Client: Which surface of the target does this binder cover? The target is a cupin domain protein from Streptomyces, and the binder is a 79-residue minibinder.

Target sequence: MRAVTRTDVPVEIEGDGVELRMQDIGGDTDVAFVRLPKGANMGPVLKAEPDGLCQVPHWGYMFKGRLLMHTREGDTTYEAGEAFYWAPGHVPEALEDCEYVDFSPRKEFEEVIGHIKANLG

Starting binder: MSRYRVRDRKTGEILIEVEVEELPDGRYYVTYRFRGEEKSGLLSEMPPEEVRRIMRALQLVLSMRGEEPLARELRRLAQ

Predicted complex (target, then binder):
């Protein structure tokens, strides 16, 4: 059994106001604490996925901001104070500076980080 | 000043850290740490292989932010 704060979770990727902190939380599940500045869009990170959309379900809570969620069925918004479920087939875009926590099965960014590592050397 | 960091969560290793400052004349001054070494200088004066390394390290964040001027300059200098 585990509890972590945002600052306990190591930064995976950061820069220019973007902050992605992820780690295993148990139960084959990753926790992610995410900060996206206004205008940030996760679409380019997910380009290699089927249809360019994240295929991993996410459960979470919005701490701050307003987030536009792109899906095959259209766009939806999520706002501070809402708990959410994002079904497979989604891409978030920050309409305001956003902060949220989410939980997902442990696969989403391993391929991306592995690709970056392979290309540094 | 913008700071970029990429960590490998499997090993806990910081793969690269990069700091970028846009100078008043529009040039970029870069400091980066990679494999225990720190280097700094004008991006326009760096060897293309180093520019390519910086570009690859920043690609995720730049893609999310749509940082066209910096991304464009990195591509130009990496050739």
């Amino acid at each position: 059994m585990r509890a972590v704060t945002r600052t306990d979770v190591p930064v995976e990727i950061e820069g220019d106001g973007v902050e992605l902190r992820m780690q295993d939380i148990g139960g084959d599940t990753d926790v992610a604490f995410v900060r996206l500045p206004k205008g940030a869009n996760m679409g380019p990170v997910l380009k290699a996925e089927p249809d360019g959309l994240c295929q991993v379900p996410h459960w979470g809570y919005m701490f701050k901001g307003r987030l536009l969620m792109h899906t095959r069925e259209g766009d939806t918004t999520y706002e501070a104070g809402e708990a959410f479920y994002w079904a497979p087939g989604h891409v978030p875009e920050a309409l305001e500076d956003c902060e949220y926590v989410d939980f997902s099965p442990r696969k989403e960014f391993e391929e991306v980080i592995g690709h970056i590592k392979a290309n540094l050397g | 000043m913008s700071r970029y960091r990429v960590r490998d969560r499997k090993t806990g290793e910081i793969l690269i850290e990069v700091e970028v400052e846009e100078l008043p004349d529009g040039r970029y001054y870069v400091t980066y740490r990679f494999r225990g070494e720190e280097k700094s200088g004008l991006l326009s004066e760096m060897p293309p292989e180093e520019v390519r390394r910086i570009m690859r390290a920043l690609q995720l964040v730049l893609s999310m932010r749509g940082e066209e001027p910096l991304a464009r300059e990195l591509r130009r200098l990496a050739q």

Consultant: It covers the target's strand from Glu12 to Gly15, the adjoining Asp16 and Val18, a patch from Pro37 to Val45, and the helix around Lys117 and Leu120. The binder's first strand pairs with the target strand, while its first helix and the following loop lie across the neighbouring surface. All structures and outcomes here are computed rather than measured, with each effect coming from a comparison of predicted interfaces. Mutations are in the binder, and each variant is built on and compared with the template, the best design so far.

Client: Real talk, is R65N bad news for binding?

Consultant: Yes, predicted binding suffers. In the loop after the binder's first helix, Arg65 forms a salt bridge with target Asp16, rests against Pro37 and hydrogen-bonds to the backbones of Asp16 and Lys38. A short, neutral asparagine probably cannot do the same, though the variant has no reliable placement to inspect. The starting design remains the template.

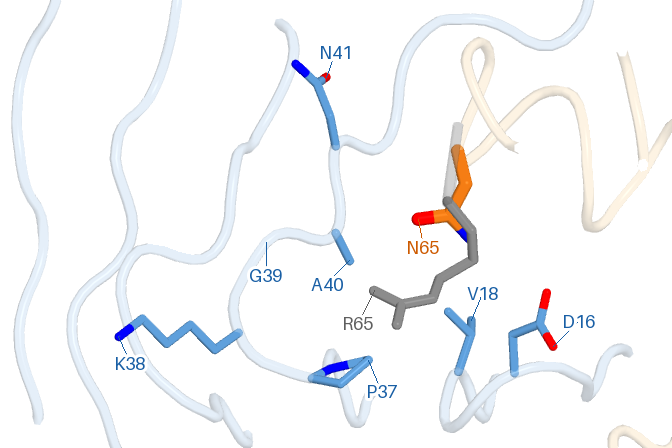
R65N near target Asp16, Pro37 and Lys38, with the old side chain gray, the new one orange and target residues blue. Only one of the repeated predictions is pictured each time, with dashes for its possible hydrogen bonds; the description keeps to bonds found in a majority of the models.

Client: Is R7V with D8P an upgrade?

Consultant: No, a predicted downgrade. Binder Arg7, on the first strand, holds target Glu12 by backbone pairing and a salt bridge, while binder Asp8 pairs with target Lys117. Both charges disappear, and proline may distort the strand's exit. The modelled placement is uncertain, and neither mutation can be blamed alone.

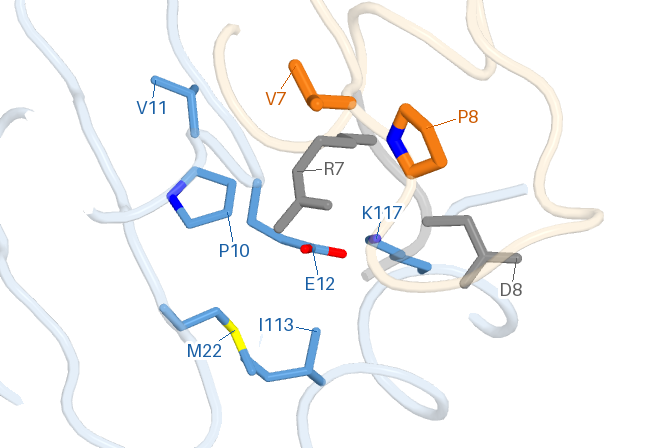
R7V and D8P near target Val11, Glu12 and Lys117.

Client: How would Y4I change the interaction with the target?

Consultant: It is predicted to strengthen it. On the binder's first strand, Tyr4 lies against target Gly15 and Asp16, whereas isoleucine meets target Ile13, plausibly a better hydrophobic match. The binder shifts, gaining backbone hydrogen bonds to target Asp16 and Lys117 while giving up salt bridges to Lys117 and Asp30. Y4I enters the template.

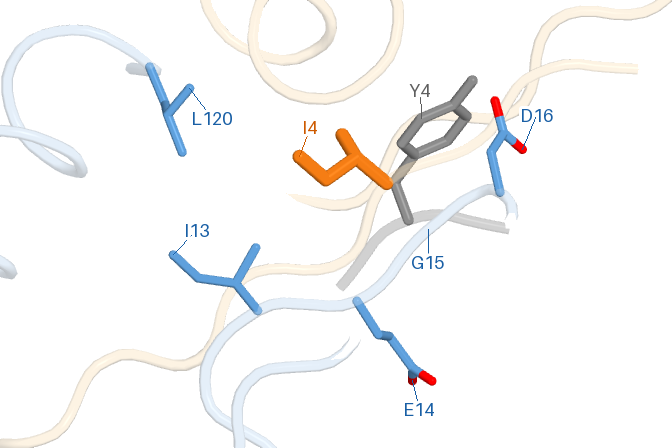
Y4I near target Ile13, Gly15 and Asp16.

Client: Is R56Q bad news for binding?

Consultant: Yes, modelled binding drops. Arg56, on the binder's first helix, leans on target Asn119, but glutamine only grazes Asn119 and Leu120. The shorter side chain seems to fit less snugly against this target helix.

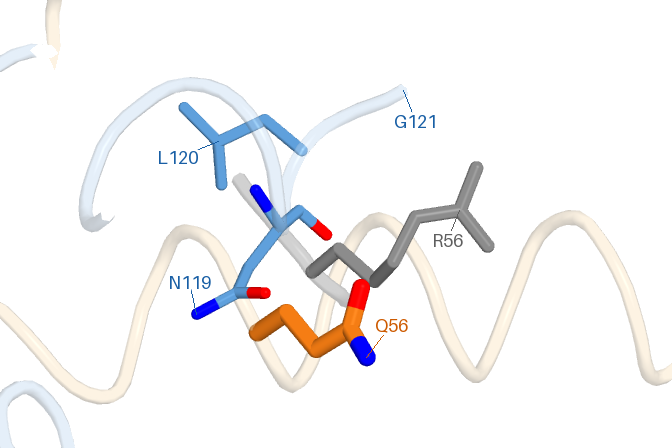
R56Q near target Asn119, Leu120 and Gly121.

Client: Is V6L plus R53I an upgrade?

Consultant: No, a large predicted downgrade. Binder Val6 sits against target Ile13 and Lys117, while binder Arg53, on the helix, just brushes target Leu120 and Gly121. Leucine might crowd the paired strands, but the mutations come together and give no dependable arrangement, so the cause stays open.

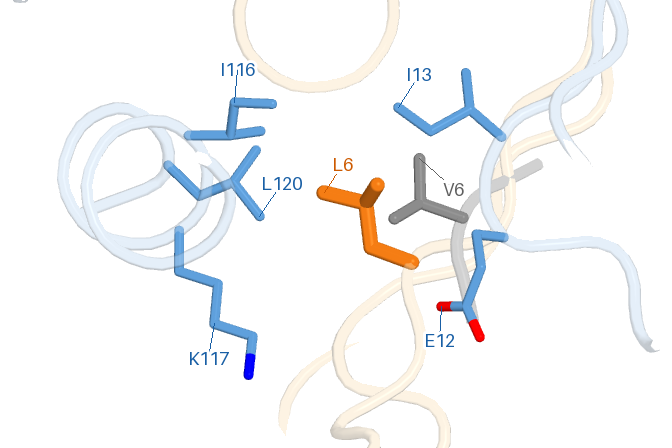
V6L near target Ile13, Ile116 and Lys117.

Client: What would S63P do to the interaction?

Consultant: It would strengthen it, according to the prediction. Binder Ser63, just past the first helix, touches target Pro44, while proline only skims target Gly39. Elsewhere, binder Ile4 reaches target Leu120, binder Arg9 regains target Asp30, and binder Arg56 bonds to the backbone of target Ala118, although binder Arg65 loses its salt bridge. Proline may help by restraining the loop. The template now carries Y4I and S63P.

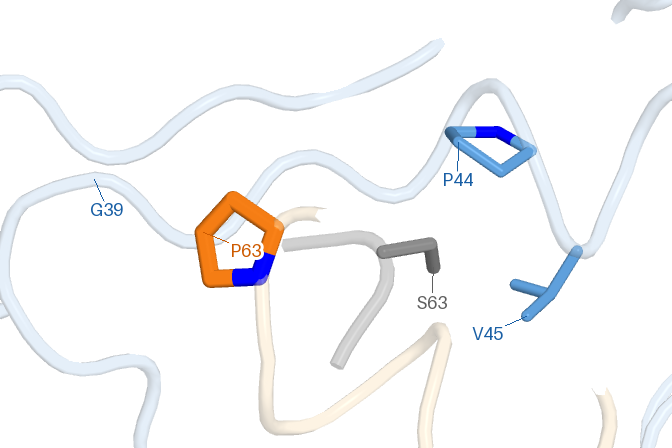
S63P near target Gly39, Pro44 and Val45.

Client: Real talk, does L60F hurt binding?

Consultant: Yes, predicted binding suffers badly. Leu60, on the binder's first helix, nestles against target Val18, Met42 and Val45. Phenylalanine leaves Val18 and reaches target Ile13, Ile116 and Leu120, while binder Ile4 loses its hold on Leu120. The patch is hydrophobic, but the rigid ring may be too bulky for it.

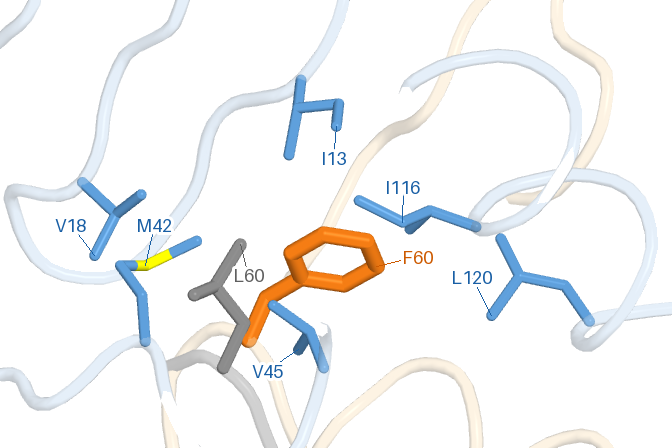
L60F among target Ile13, Val18, Met42 and Val45.

Client: Is R9Y an upgrade?

Consultant: No, a computed downgrade. From a binder loop, Arg9 forms salt bridges with target Glu12, Asp30 and Glu110. Tyrosine lies along target Glu12, Met22 and Gln23 and bonds to the backbone of Asp24, but it carries no charge. This acidic corner appears to prefer a positive partner.

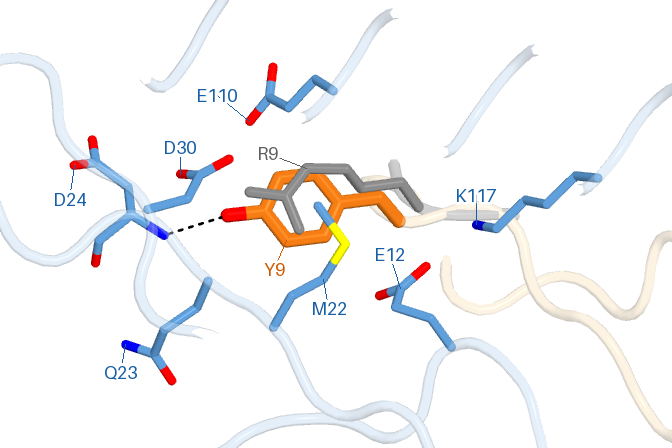
R9Y near target Glu12, Met22, Asp30 and Glu110.

Client: How would V61L change the interaction?

Consultant: It is expected to weaken it sharply. Val61, on the binder's first helix, fits against target Gly15, Asp16 and Val18. Leucine loses Asp16, and binder Ile4 comes away from target Ile13 and Leu120, even as binder Arg7 gains contacts. There may be little room for a longer side chain so near the target's backbone.

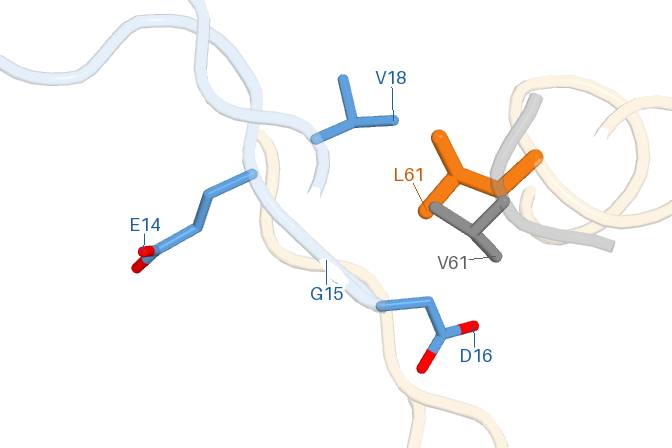
V61L near target Gly15, Asp16 and Val18.

Client: Is R3Y bad news for binding?

Consultant: No, it's neutral news: predicted binding is about the same, and the template stays. This position on the binder's first strand bonds to target Asp16 through its backbone, which tyrosine preserves. The ring adds contact with target Gly15, perhaps offset by binder Ile4 losing target Ile13 and Leu120.

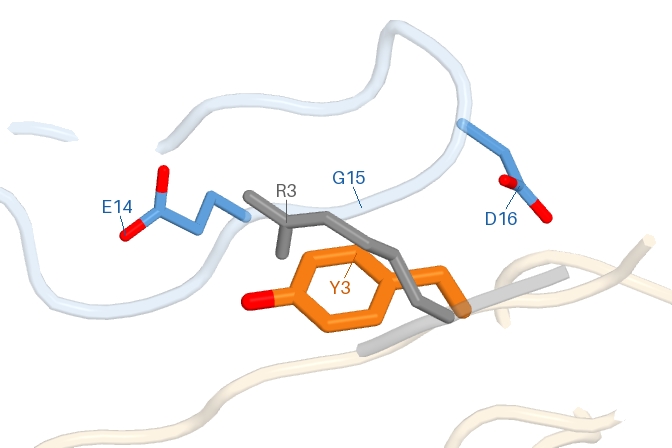
R3Y beside target Glu14, Gly15 and Asp16.

Client: Is R3W together with L60F an upgrade?

Consultant: No, a steep downgrade in the prediction. Binder Trp3 keeps the backbone bond and spreads over target Glu14, Gly15 and Asp16, while binder Phe60 again lets go of target Val18. L60F fares very poorly by itself, so it is the likelier cause, and this variant says little about the tryptophan.

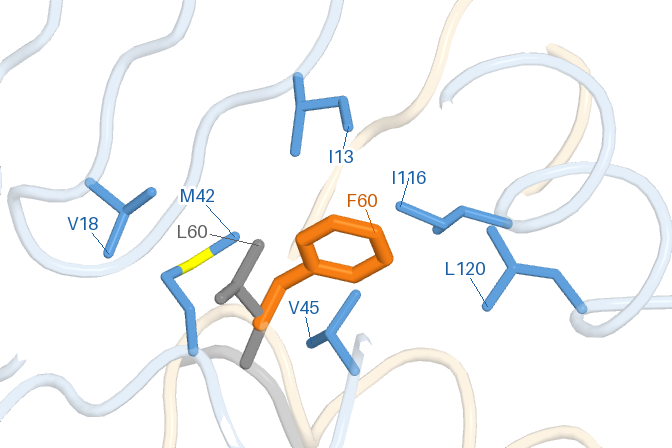
L60F near target Val18, Met42, Val45 and Leu120.

Client: How would R7W with L60Y affect the interaction?

Consultant: It would greatly weaken the modelled interaction. Binder Trp7 keeps arginine's backbone bonds and adds packing against target Val11, Glu12 and Glu14. Binder Tyr60 trades target Val18 for Ile13 and Ile116. That resembles phenylalanine and suggests another ill-fitting ring, though neither mutation is isolated here.

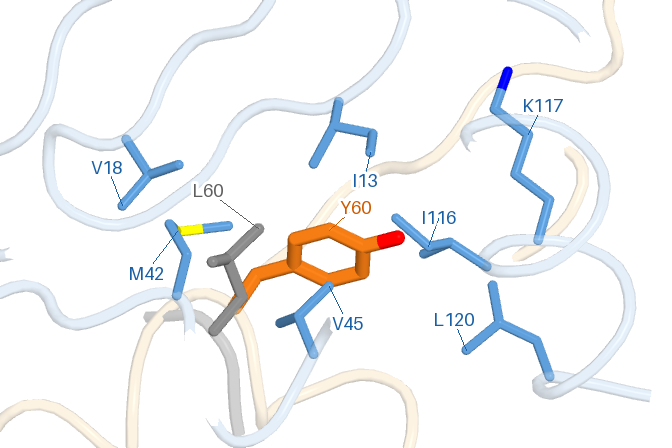
L60Y among target Ile13, Val18, Met42 and Ile116.

Client: Real talk, is R3N plus P63Q bad news?

Consultant: Yes, predicted binding falls a long way. Binder Asn3 adds hydrogen bonds to target Asp16, and binder Gln63 touches target Pro44, as serine does in the starting chemistry of that position. However, binder Ile4 loses target Ile13 and Leu120. Removing proline may undo a helpful loop shape, but the two effects cannot be separated.

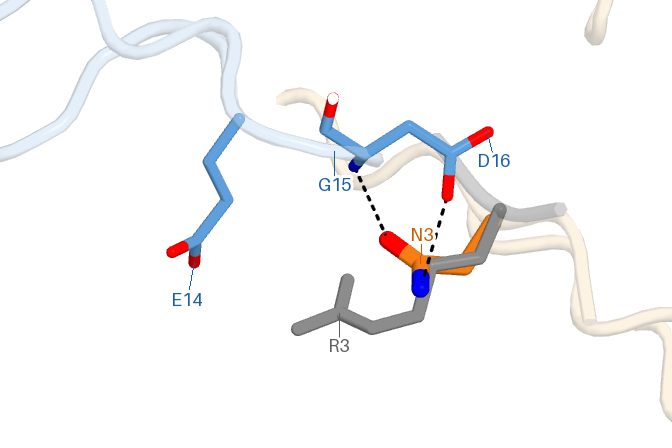
R3N beside target Glu14, Gly15 and Asp16.

Client: Is R56Y an upgrade?

Consultant: No, a major predicted downgrade. In this template, binder Arg56 hydrogen-bonds to the backbones of target Ala118 and Asn119. Tyrosine merely rests against target Asn119 and Leu120, and binder Val6 and Arg7 lose target Lys117. With glutamine also falling short, arginine's combination of reach and charge probably suits the carbonyls at this helix end.

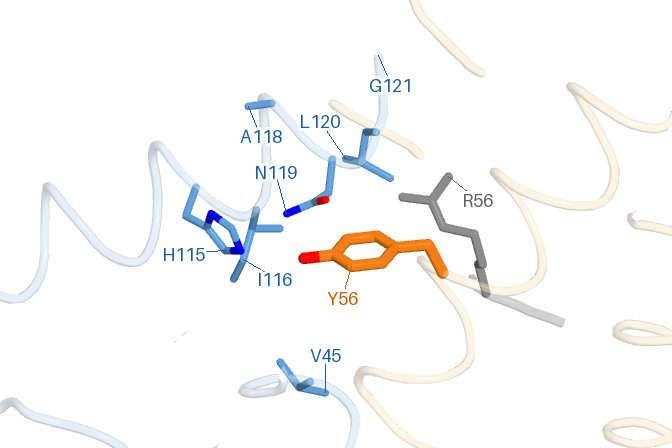
R56Y near target Ala118, Asn119 and Leu120.

Client: How would L60M change the interaction with the target?

Consultant: It is predicted to weaken it, though less than phenylalanine does. Binder Met60 keeps target Met42 and Val45 but exchanges Val18 for Ile13 and Leu120, and binder Arg56 loses its bonds to the target backbone. Even a flexible hydrophobic side chain falls short, suggesting that leucine's compact, branched shape matters.

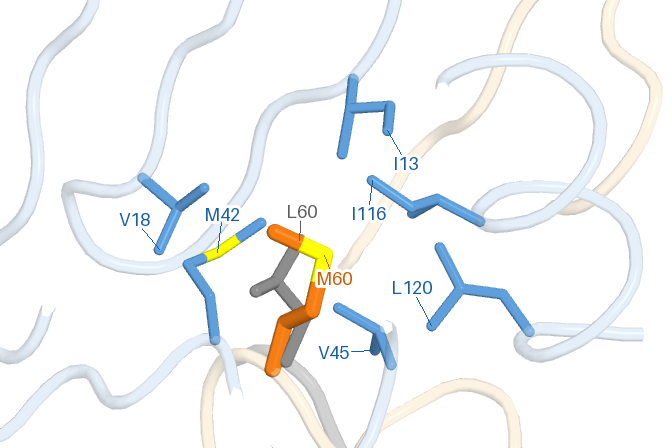
L60M among target Ile13, Val18, Met42 and Val45.

Client: Is F34L with A57F bad news for binding?

Consultant: Yes, computed binding suffers heavily. Phe34, on the binder's third strand, contacts target Gly121, which leucine scarcely reaches. On the binder's helix, Ala57 shares a backbone hydrogen bond with target Leu120; phenylalanine replaces it with packing against Leu120 and Gly121. Neighbouring binder Arg56 loses its hydrogen bonds too. The ring may displace the target's tail, but either mutation could contribute.

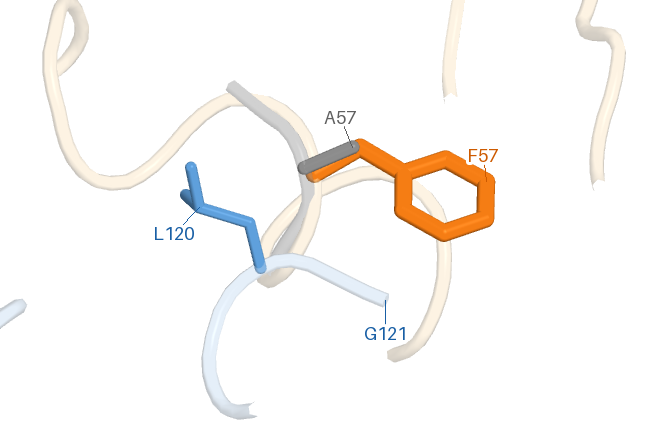
A57F beside target Leu120 and Gly121.

Client: Is R3W with M64I an upgrade?

Consultant: Yes, a predicted upgrade. Binder Trp3 retains the backbone bond to target Asp16 and covers Glu14, Gly15 and Asp16, where glycine plausibly leaves room for a flat ring. In the binder's loop, Met64 has no consistent partner in the template, whereas isoleucine settles against target Asp16, Pro37 and Ala40. Neither mutation appears alone, so the credit belongs to the pair, and both join the template.

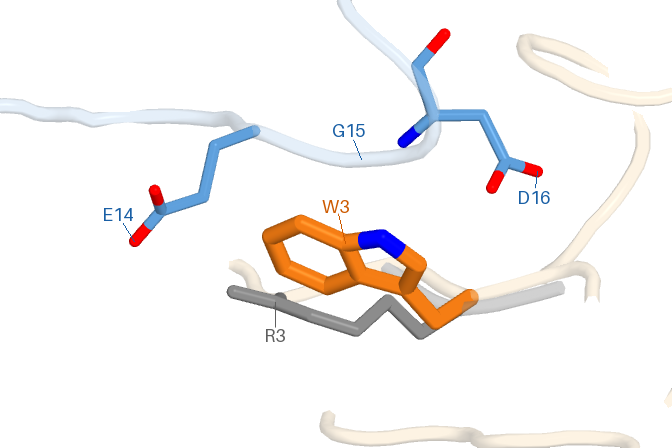
R3W beside target Glu14, Gly15 and Asp16.

Client: What would V61K do to the interaction?

Consultant: It is expected to weaken it severely, so valine stays. Binder Lys61 keeps valine's contacts with target Gly15 and Asp16, reaches Val18 and even forms a salt bridge with Asp16. Yet binder Ile4 loses target Leu120, and binder Gln59 loses target Val45. As with leucine, extra length probably disturbs the surrounding fit.

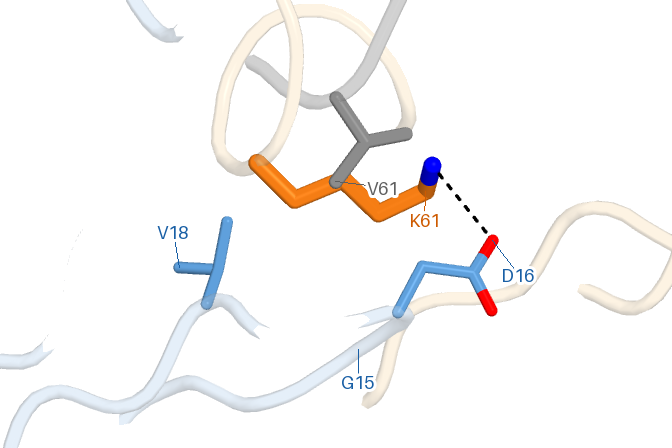
V61K near target Gly15, Asp16 and Val18.

Client: Which design comes out best overall?

Consultant: The one carrying R3W, Y4I, S63P and M64I. Its predicted binding is far better than the starting design's, and its interface is modelled with confidence.

Final binder: MSWIRVRDRKTGEILIEVEVEELPDGRYYVTYRFRGEEKSGLLSEMPPEEVRRIMRALQLVLPIRGEEPLARELRRLAQ

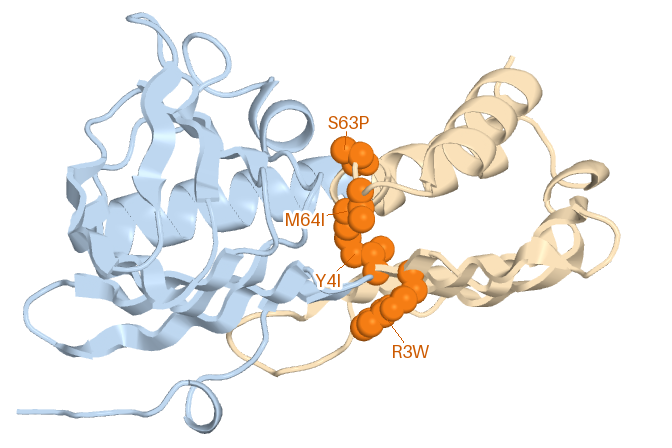
The whole final complex, with the target pale blue, the binder pale orange and side chains that differ from the start as orange spheres.

Client: So what does this target want from a binder?

Consultant: The predictions favor a strand that pairs with the backbone of target Glu12 and Glu14, with binder Ile4 and Val6 as compact hydrophobic partners for target Ile13. Binder position 3 accepts an aromatic ring over target Gly15, and position 9 does better with arginine facing target Asp30 and Glu110.

On the binder's helix, they favor Arg56 at the end of the target's last helix, Leu60 against target Val18, Met42 and Val45, and a small Val61 beside target Gly15. In the following loop, they favor Pro63 and, in combination with Trp3, Ile64. Binder Arg65 beats asparagine in the starting design, but ends up near the like-charged target Lys38, so its final value is unclear.

They argue against rings or methionine at binder position 60, longer side chains at 61, and giving up the arginines at 9 and 56. Added local contacts often come at the expense of others elsewhere, so the predictions favor side chains that fit their own site while preserving the rest of the interface.